Mutating a minibinder against a Clostridium HU protein

The target is an HU family DNA-binding protein from Clostridium.

Target sequence: MKKEQLLELLISKFEEVTTKKDAETMLKVVDDVIEVVSESLGEDKNVTVGKYIKIENKLIGARSGVSKIGGVEKPWDKPEHREIKIKNTKALNR

Starting binder: GPAEEEERENVEILRKAARKVLSRLRASGESDDDILVAGLTFMKLAAEFADSNGVSDRKLAEVLRDFIEELRKINPKVANELEEILREWLQ

Modelled complex:
């Protein structure tokens, strides 16, 4: 879906959204909320944004290994970190 | 307890989101219509968030009243319209 088609859809679905500018403003607020949730969500917590989107802050454990490139073994290491995952909710599953 | 702690954390997320939206509106010089769309969109998202994440109607109302009062400093006309909408939601 192209951005223009999304803006037209928003105008068709929401009475307060009557122009392309209004639709863009709506999307900016959605972005603000998603940004704040992503920055603020605690370890292994999740929240639902709107009816259909779940945002999770997953802990990814430390990993290490050895890769072999051109016959040379090179150790690698990734420390423990967090990843934000976005999933659909059950409301989008039929 | 854990439920009260989780509610408090989710209320804080809503308050941070409110501040983010307000900061955008202060910086941009938006029209009445654009400010109304932004405010109403935030209020709808906040209500859905509260329903889905265990924030009570009382706490939600506190967040939205505070949001509207800050918005009043930017645009009193839009704040009055949003306040009327909030009153209808709470009936």
């Amino acid at each position: 879906m192209k951005k223009e088609q999304l803006l037209e859809l928003l105008i068709s679905k929401f009475e307060e959204v009557t122009t392309k500018k209004d639709a863009e403003t709506m999307l900016k607020v959605v972005d603000d909320v998603i940004e704040v949730v992503s920055e603020s969500l605690g370890e292994d917590k999740n929240v639902t944004v709107g009816k259909y989107i779940k945002i999770e802050n997953k802990l990814i454990g430390a990993r290490s290994g050895v890769s072999k490139i051109g016959g040379v073994e090179k150790p690698w290491d990734k420390p423990e970190h967090r990843e934000i995952k976005i999933k659909n909710t059950k409301a989008l599953n039929r | 307890g854990p439920a009260e702690e989780e509610e408090r954390e989710n209320v804080e997320i809503l308050r941070k989101a409110a501040r983010k939206v307000l900061s955008r509106l202060r910086a941009s010089g938006e029209s009445d219509d654009d400010i109304l769309v932004a405010g109403l969109t935030f209020m709808k998202l906040a209500a859905e968030f509260a329903d889905s994440n265990g924030v009570s109607d009382r706490k939600l109302a506190e967040v939205l009243r505070d949001f509207i009062e800050e918005l009043r400093k930017i645009n009193p006309k839009v704040a009055n319209e949003l306040e009327e909408i909030l009153r209808e939601w709470l009936q």

All structures and effects on binding here are computed by a prediction model rather than measured.

1. Q: What does N53Y, in the binder's second helix, do?

A: It is predicted to be neutral. N53 touches target V47 and hydrogen-bonds to the backbone of target T48. Tyrosine bonds to the backbone of target N46, V47 and T48, but packing lost elsewhere may offset this. The starting binder remains the parent sequence, the best design so far.

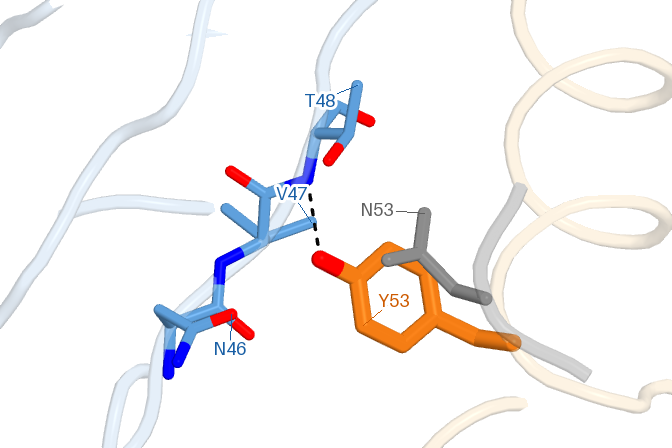
N53Y beside target N46, V47 and T48, with the old side chain gray, the new one orange and target residues blue. Each close-up shows one of several predicted models, with close polar atoms joined by dashes; the text goes by what most predictions agree on, which may be fewer bonds.

2. Q: What happens with D34E, which lengthens an acid in helix 2?

A: The predicted effect is positive, and D34E is kept. Glutamate still rests against target K21 near the like-charged D22, but binder positions 30 and 34 lose their salt bridges to K21. Binder V37 trades target T25 for V17. These contacts do not readily explain the gain.

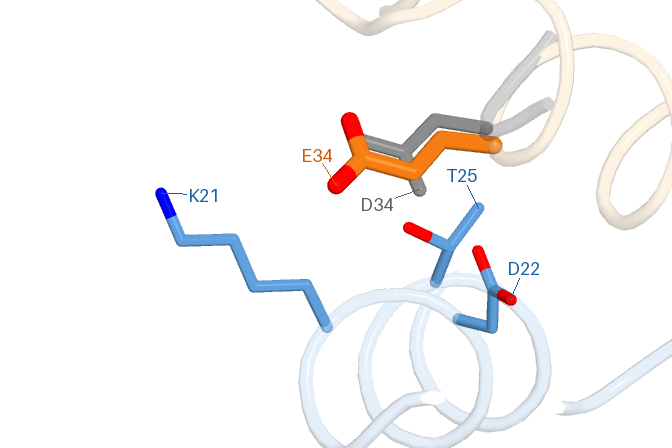
D34E with target K21, D22 and T25.

3. Q: How do V21K in helix 1 and E48Y in helix 2 fare?

A: They are predicted to be strongly deleterious and are dropped. Binder V21 lies against target V29 and D32, while E48 only grazes the target. The model cannot place the variant reliably; burying lysine beside a valine is one possible cause.

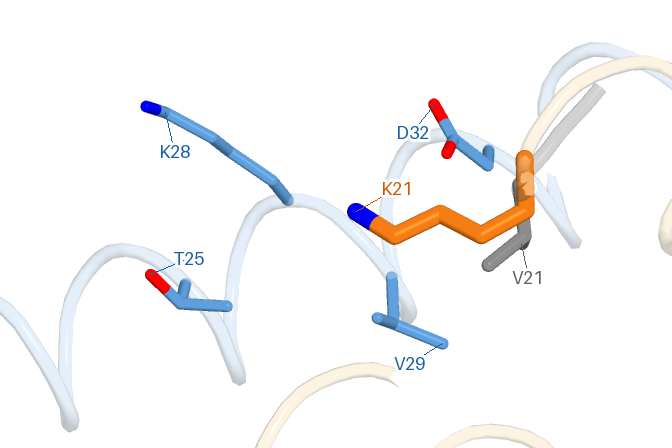
V21K with target T25, K28, V29 and D32.

4. Q: What about R24N in helix 1 with V37T in helix 2?

A: The variant is predicted to bind more weakly, so the parent sequence stands. A salt bridge to target D32 becomes a hydrogen bond. Binder V37 contacts target E16, V17, D22 and M26, whereas the more polar threonine retains only M26. Either loss could matter.

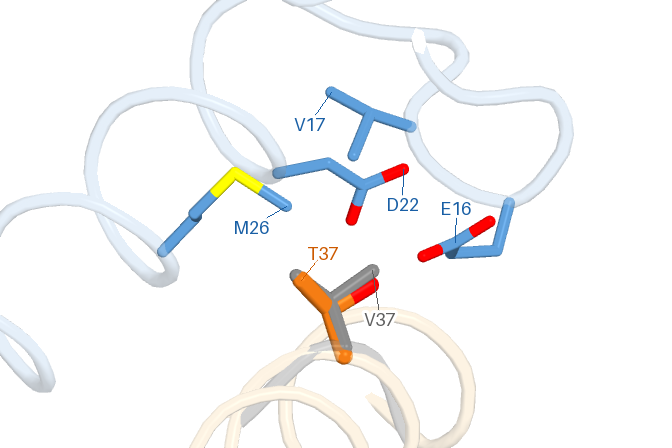
V37T with target E16, V17, D22 and M26.

5. Q: What if R24N comes with E30Y in the loop and D33S and K44R in helix 2?

A: This set is predicted to stabilize the complex, and all four mutations are kept. N24 again hydrogen-bonds to target D32, and Y30 brushes target T25. S33 replaces an acid near target D22 with a hydrogen bond. R44 preserves the salt bridge to target E16 and adds packing against F14. Less repulsion and more packing may help, but no mutation is isolated.

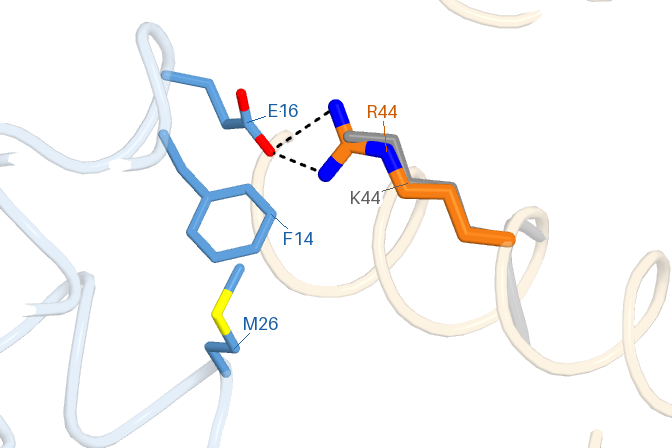
K44R with target F14, E16 and M26.

6. Q: What follows from the aromatic swaps Y30F in the loop and F42W in helix 2?

A: The predicted effect is neutral, and neither is kept. Before and after, position 30 only skims target T25, and position 42 target V29 and V33. Such marginal contacts may explain the tolerance.

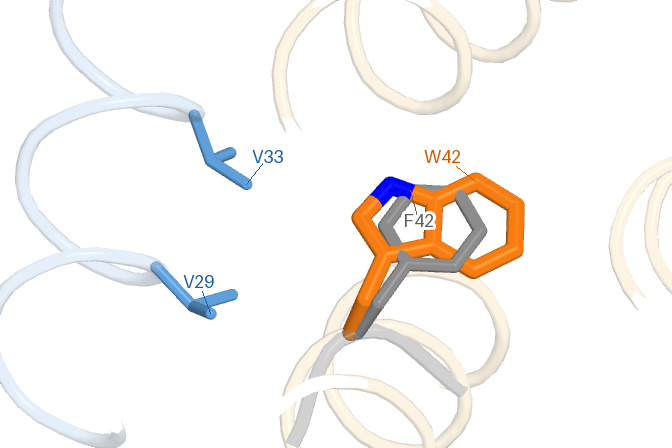
F42W with target V29 and V33.

7. Q: How does helix 2 respond to L40R with N53Y?

A: The variant is predicted to bind more tightly and becomes the parent sequence. Where leucine simply lies against target E16, arginine forms salt bridges with both E15 and E16. Y53 has no lasting contact, and binder S52 loses target T48. Since N53Y alone is neutral in trial 1, charge pairing with this acidic loop is the likelier explanation, though the background differs.

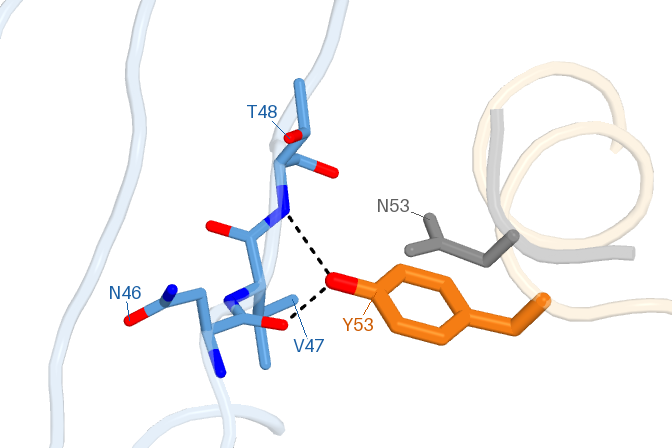
N53Y with target N46, V47 and T48.

8. Q: What do E34K, A38E, F42Q and F49V, all in helix 2, do together?

A: By the model, this variant is far less likely to bind, and it is discarded. In the parent sequence, E34 meets target K21 and T25, F49 meets target V37, and A38 and F42 sit near target V29. No dependable binding arrangement emerges, perhaps because the helix becomes too polar for these valines.

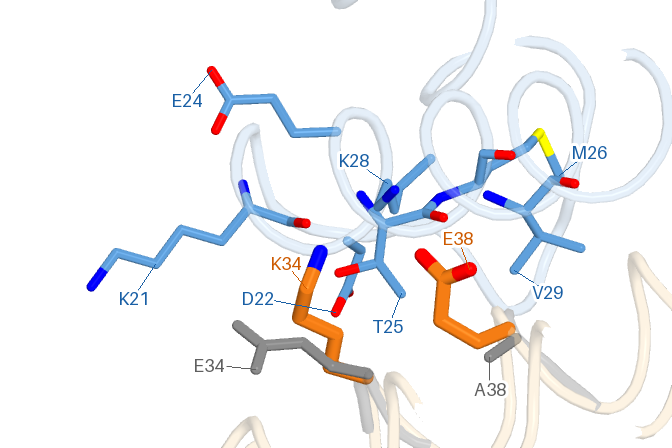
E34K and A38E laid onto the earlier design's pose, near target K21, D22, T25 and V29.

9. Q: What comes of G1N at the N-terminus with the reversions N24R, R40L and Y53N?

A: The predicted effect is negative, leaving the parent sequence unchanged. Position 1 has no stable contact either way. R24 regains its salt bridge to target D32, and N53 touches target V47. However, the binder shifts, and L40 lies against target K13 and F14. Losing the bridges to target E15 and E16 plausibly outweighs the gains.

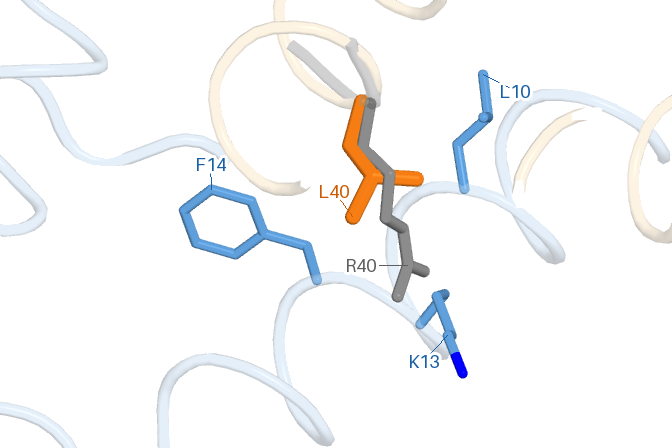
R40L with target L10, K13 and F14, the old binder laid onto the new pose.

10. Q: What is the effect of T41Y in helix 2?

A: It is predicted to destabilize the complex greatly and is not kept. Threonine fits against target M26 and V29, whereas with tyrosine the binder's placement becomes uncertain. The ring is probably too large for this space.

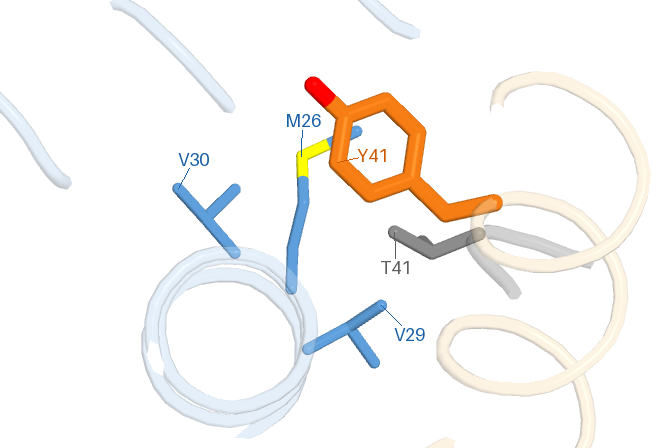
T41Y with target M26, V29 and V30.

11. Q: How do A17R and K20E in helix 1 fare with R40E and F42L in helix 2?

A: The set is predicted to be highly deleterious and is dropped. In the parent sequence, A17 and K20 contact target V36, K20 also meets target D32, R40 pairs with the acidic loop, and F42 is peripheral. The model finds no convincing fit. Crowding at position 17 and acids facing acids are both plausible causes.

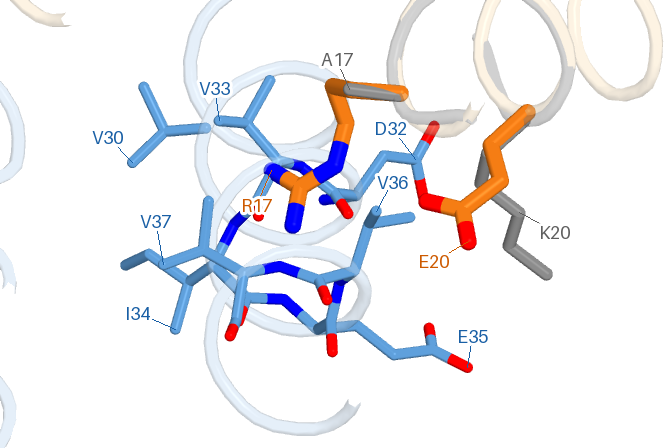
A17R and K20E laid onto the earlier design's pose, near target D32, V33, E35 and V36.

12. Q: What does R40E do alone?

A: Its predicted effect is strongly negative, so arginine stays. The salt bridges to target E15 and E16 vanish, and glutamate sits close to E16, where repulsion is likely. A new bridge from binder K20 to target E35 does not appear to compensate.

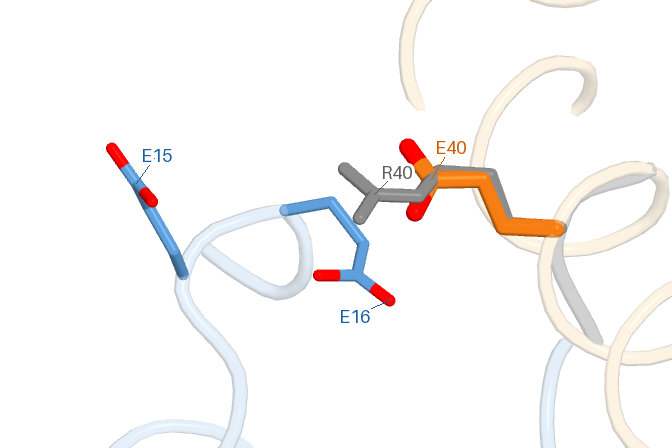
R40E with target E15 and E16.

13. Q: What about V21I, Y30S, A38E and R40H, spanning helix 1, the loop and helix 2?

A: Binding is predicted to be much weaker, and none is kept. I21 only grazes target V29, S30 loses target T25, and E38 presses a charge against target T25 and V29. H40 touches target E16 without arginine's salt bridges. That loss fits trial 12, but the other mutations may contribute.

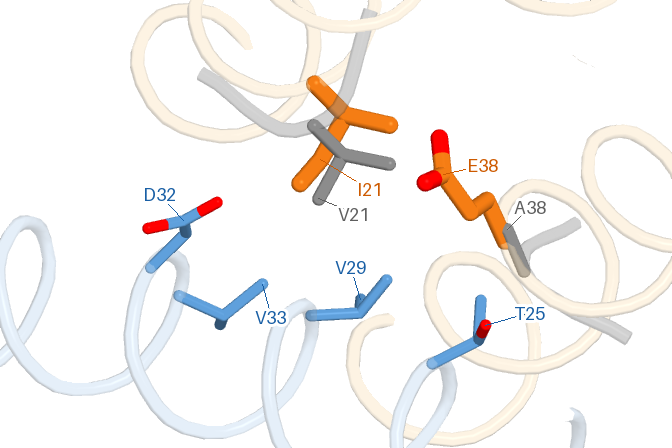
V21I and A38E with target T25, V29, D32 and V33.

14. Q: What happens with K16I and K20V in helix 1 plus R44I and L45Y in helix 2?

A: The model makes this variant far less likely to bind, and the parent sequence stands. Binder K16 is peripheral, but K20 contacts target D32 and V36, R44 bridges to target E16, and L45 nestles against target V30 and V33. The variant cannot be positioned with confidence, so lost positive charge and an oversized Y45 are only candidate causes.

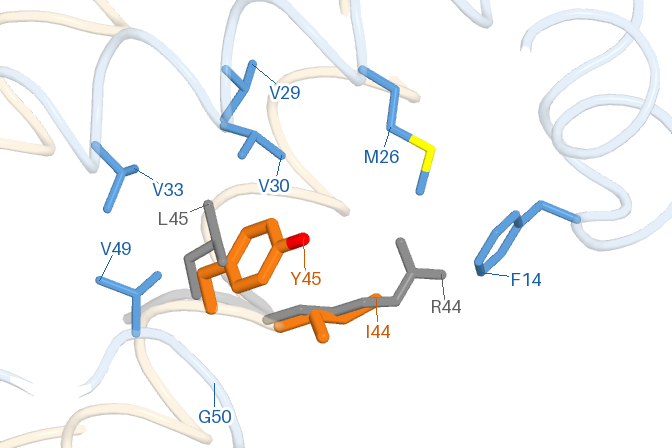
L45Y and R44I near target F14, M26, V30 and V33.

15. Q: How do R40L and R44I, one helical turn apart, fare?

A: They are predicted to destabilize the complex severely and are dropped. L40 touches target E16 without salt bridges, I44 loses target F14 and E16, and the binder moves. Hydrophobic side chains apparently cannot replace this charged pair.

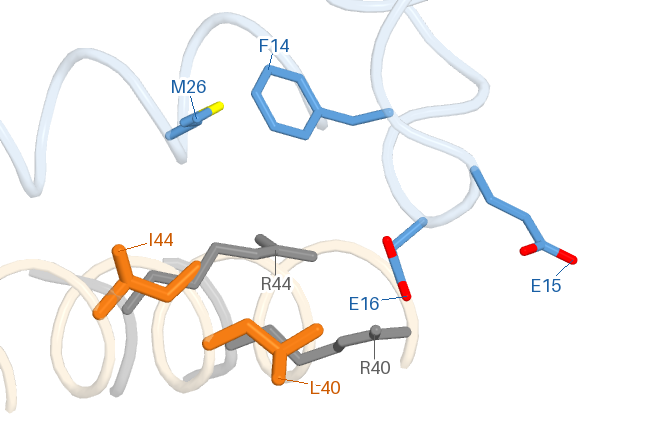
R44I and R40L with target F14, E15, E16 and M26.

16. Q: What does V37I, adding one carbon in helix 2, do?

A: It is predicted to be strongly deleterious, and valine stays. Isoleucine retains target E16, V17, D22 and M26 and adds T25. Elsewhere salt bridges form, while binder I13 loses target V37. The contacts do not clearly explain so large a drop, though extra bulk may disturb how the helices sit.

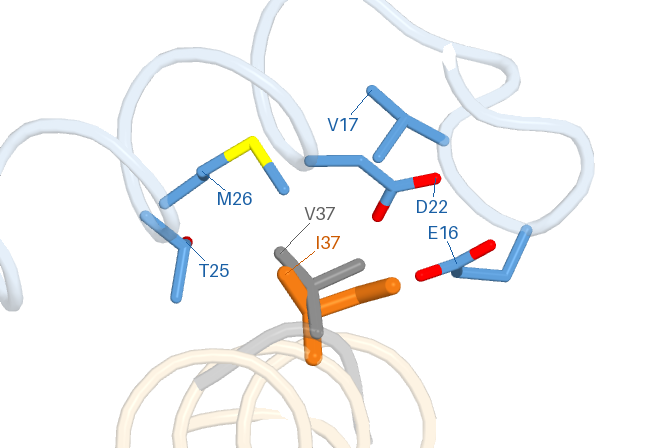
V37I with target E16, V17, D22, T25 and M26.

The best design overall comes from trial 7. It carries R24N, E30Y, D33S, D34E, L40R, K44R and N53Y, has a confidently modelled interface, and is predicted to bind much more tightly than the start.

Final binder: GPAEEEERENVEILRKAARKVLSNLRASGYSDSEILVAGRTFMRLAAEFADSYGVSDRKLAEVLRDFIEELRKINPKVANELEEILREWLQ

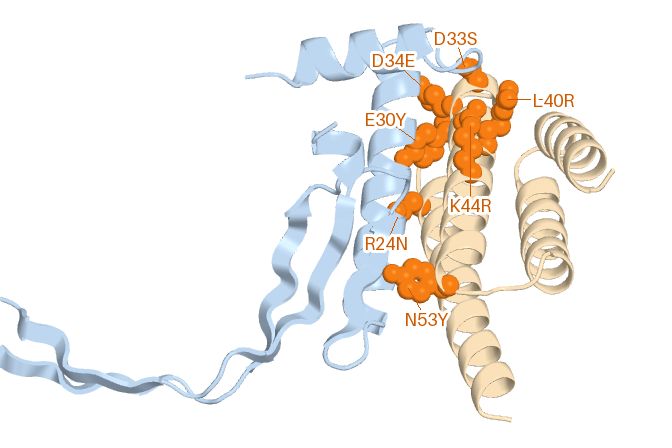
The final complex, with the target pale blue, the binder pale orange and side chains that differ from the start as orange spheres.

The predictions favor a binder that meets the target's E15 and E16 with positive charge. Arginines at binder positions 40 and 44 do this, with the clearest evidence at 40. Neutral hydrogen-bonding residues, N24 and S33, suit target D32 and D22, although they are supported only as part of a group. Glutamate is preferred to aspartate at 34, for unclear reasons.

Along the target's hydrophobic helix face, from M26 to V37, the favored design packs with binder I13, A17, V21, V37, T41, L45 and F49. Size appears critical at binder 37 and 41, where valine and threonine far outperform the larger residues tried. The aromatic swaps at 30 and 42 and tyrosine at 53 make little difference. The predictions argue against an acid at 40, removing both arginines, adding bulk at 37 or 41 and, less certainly, placing charges against the target's valines.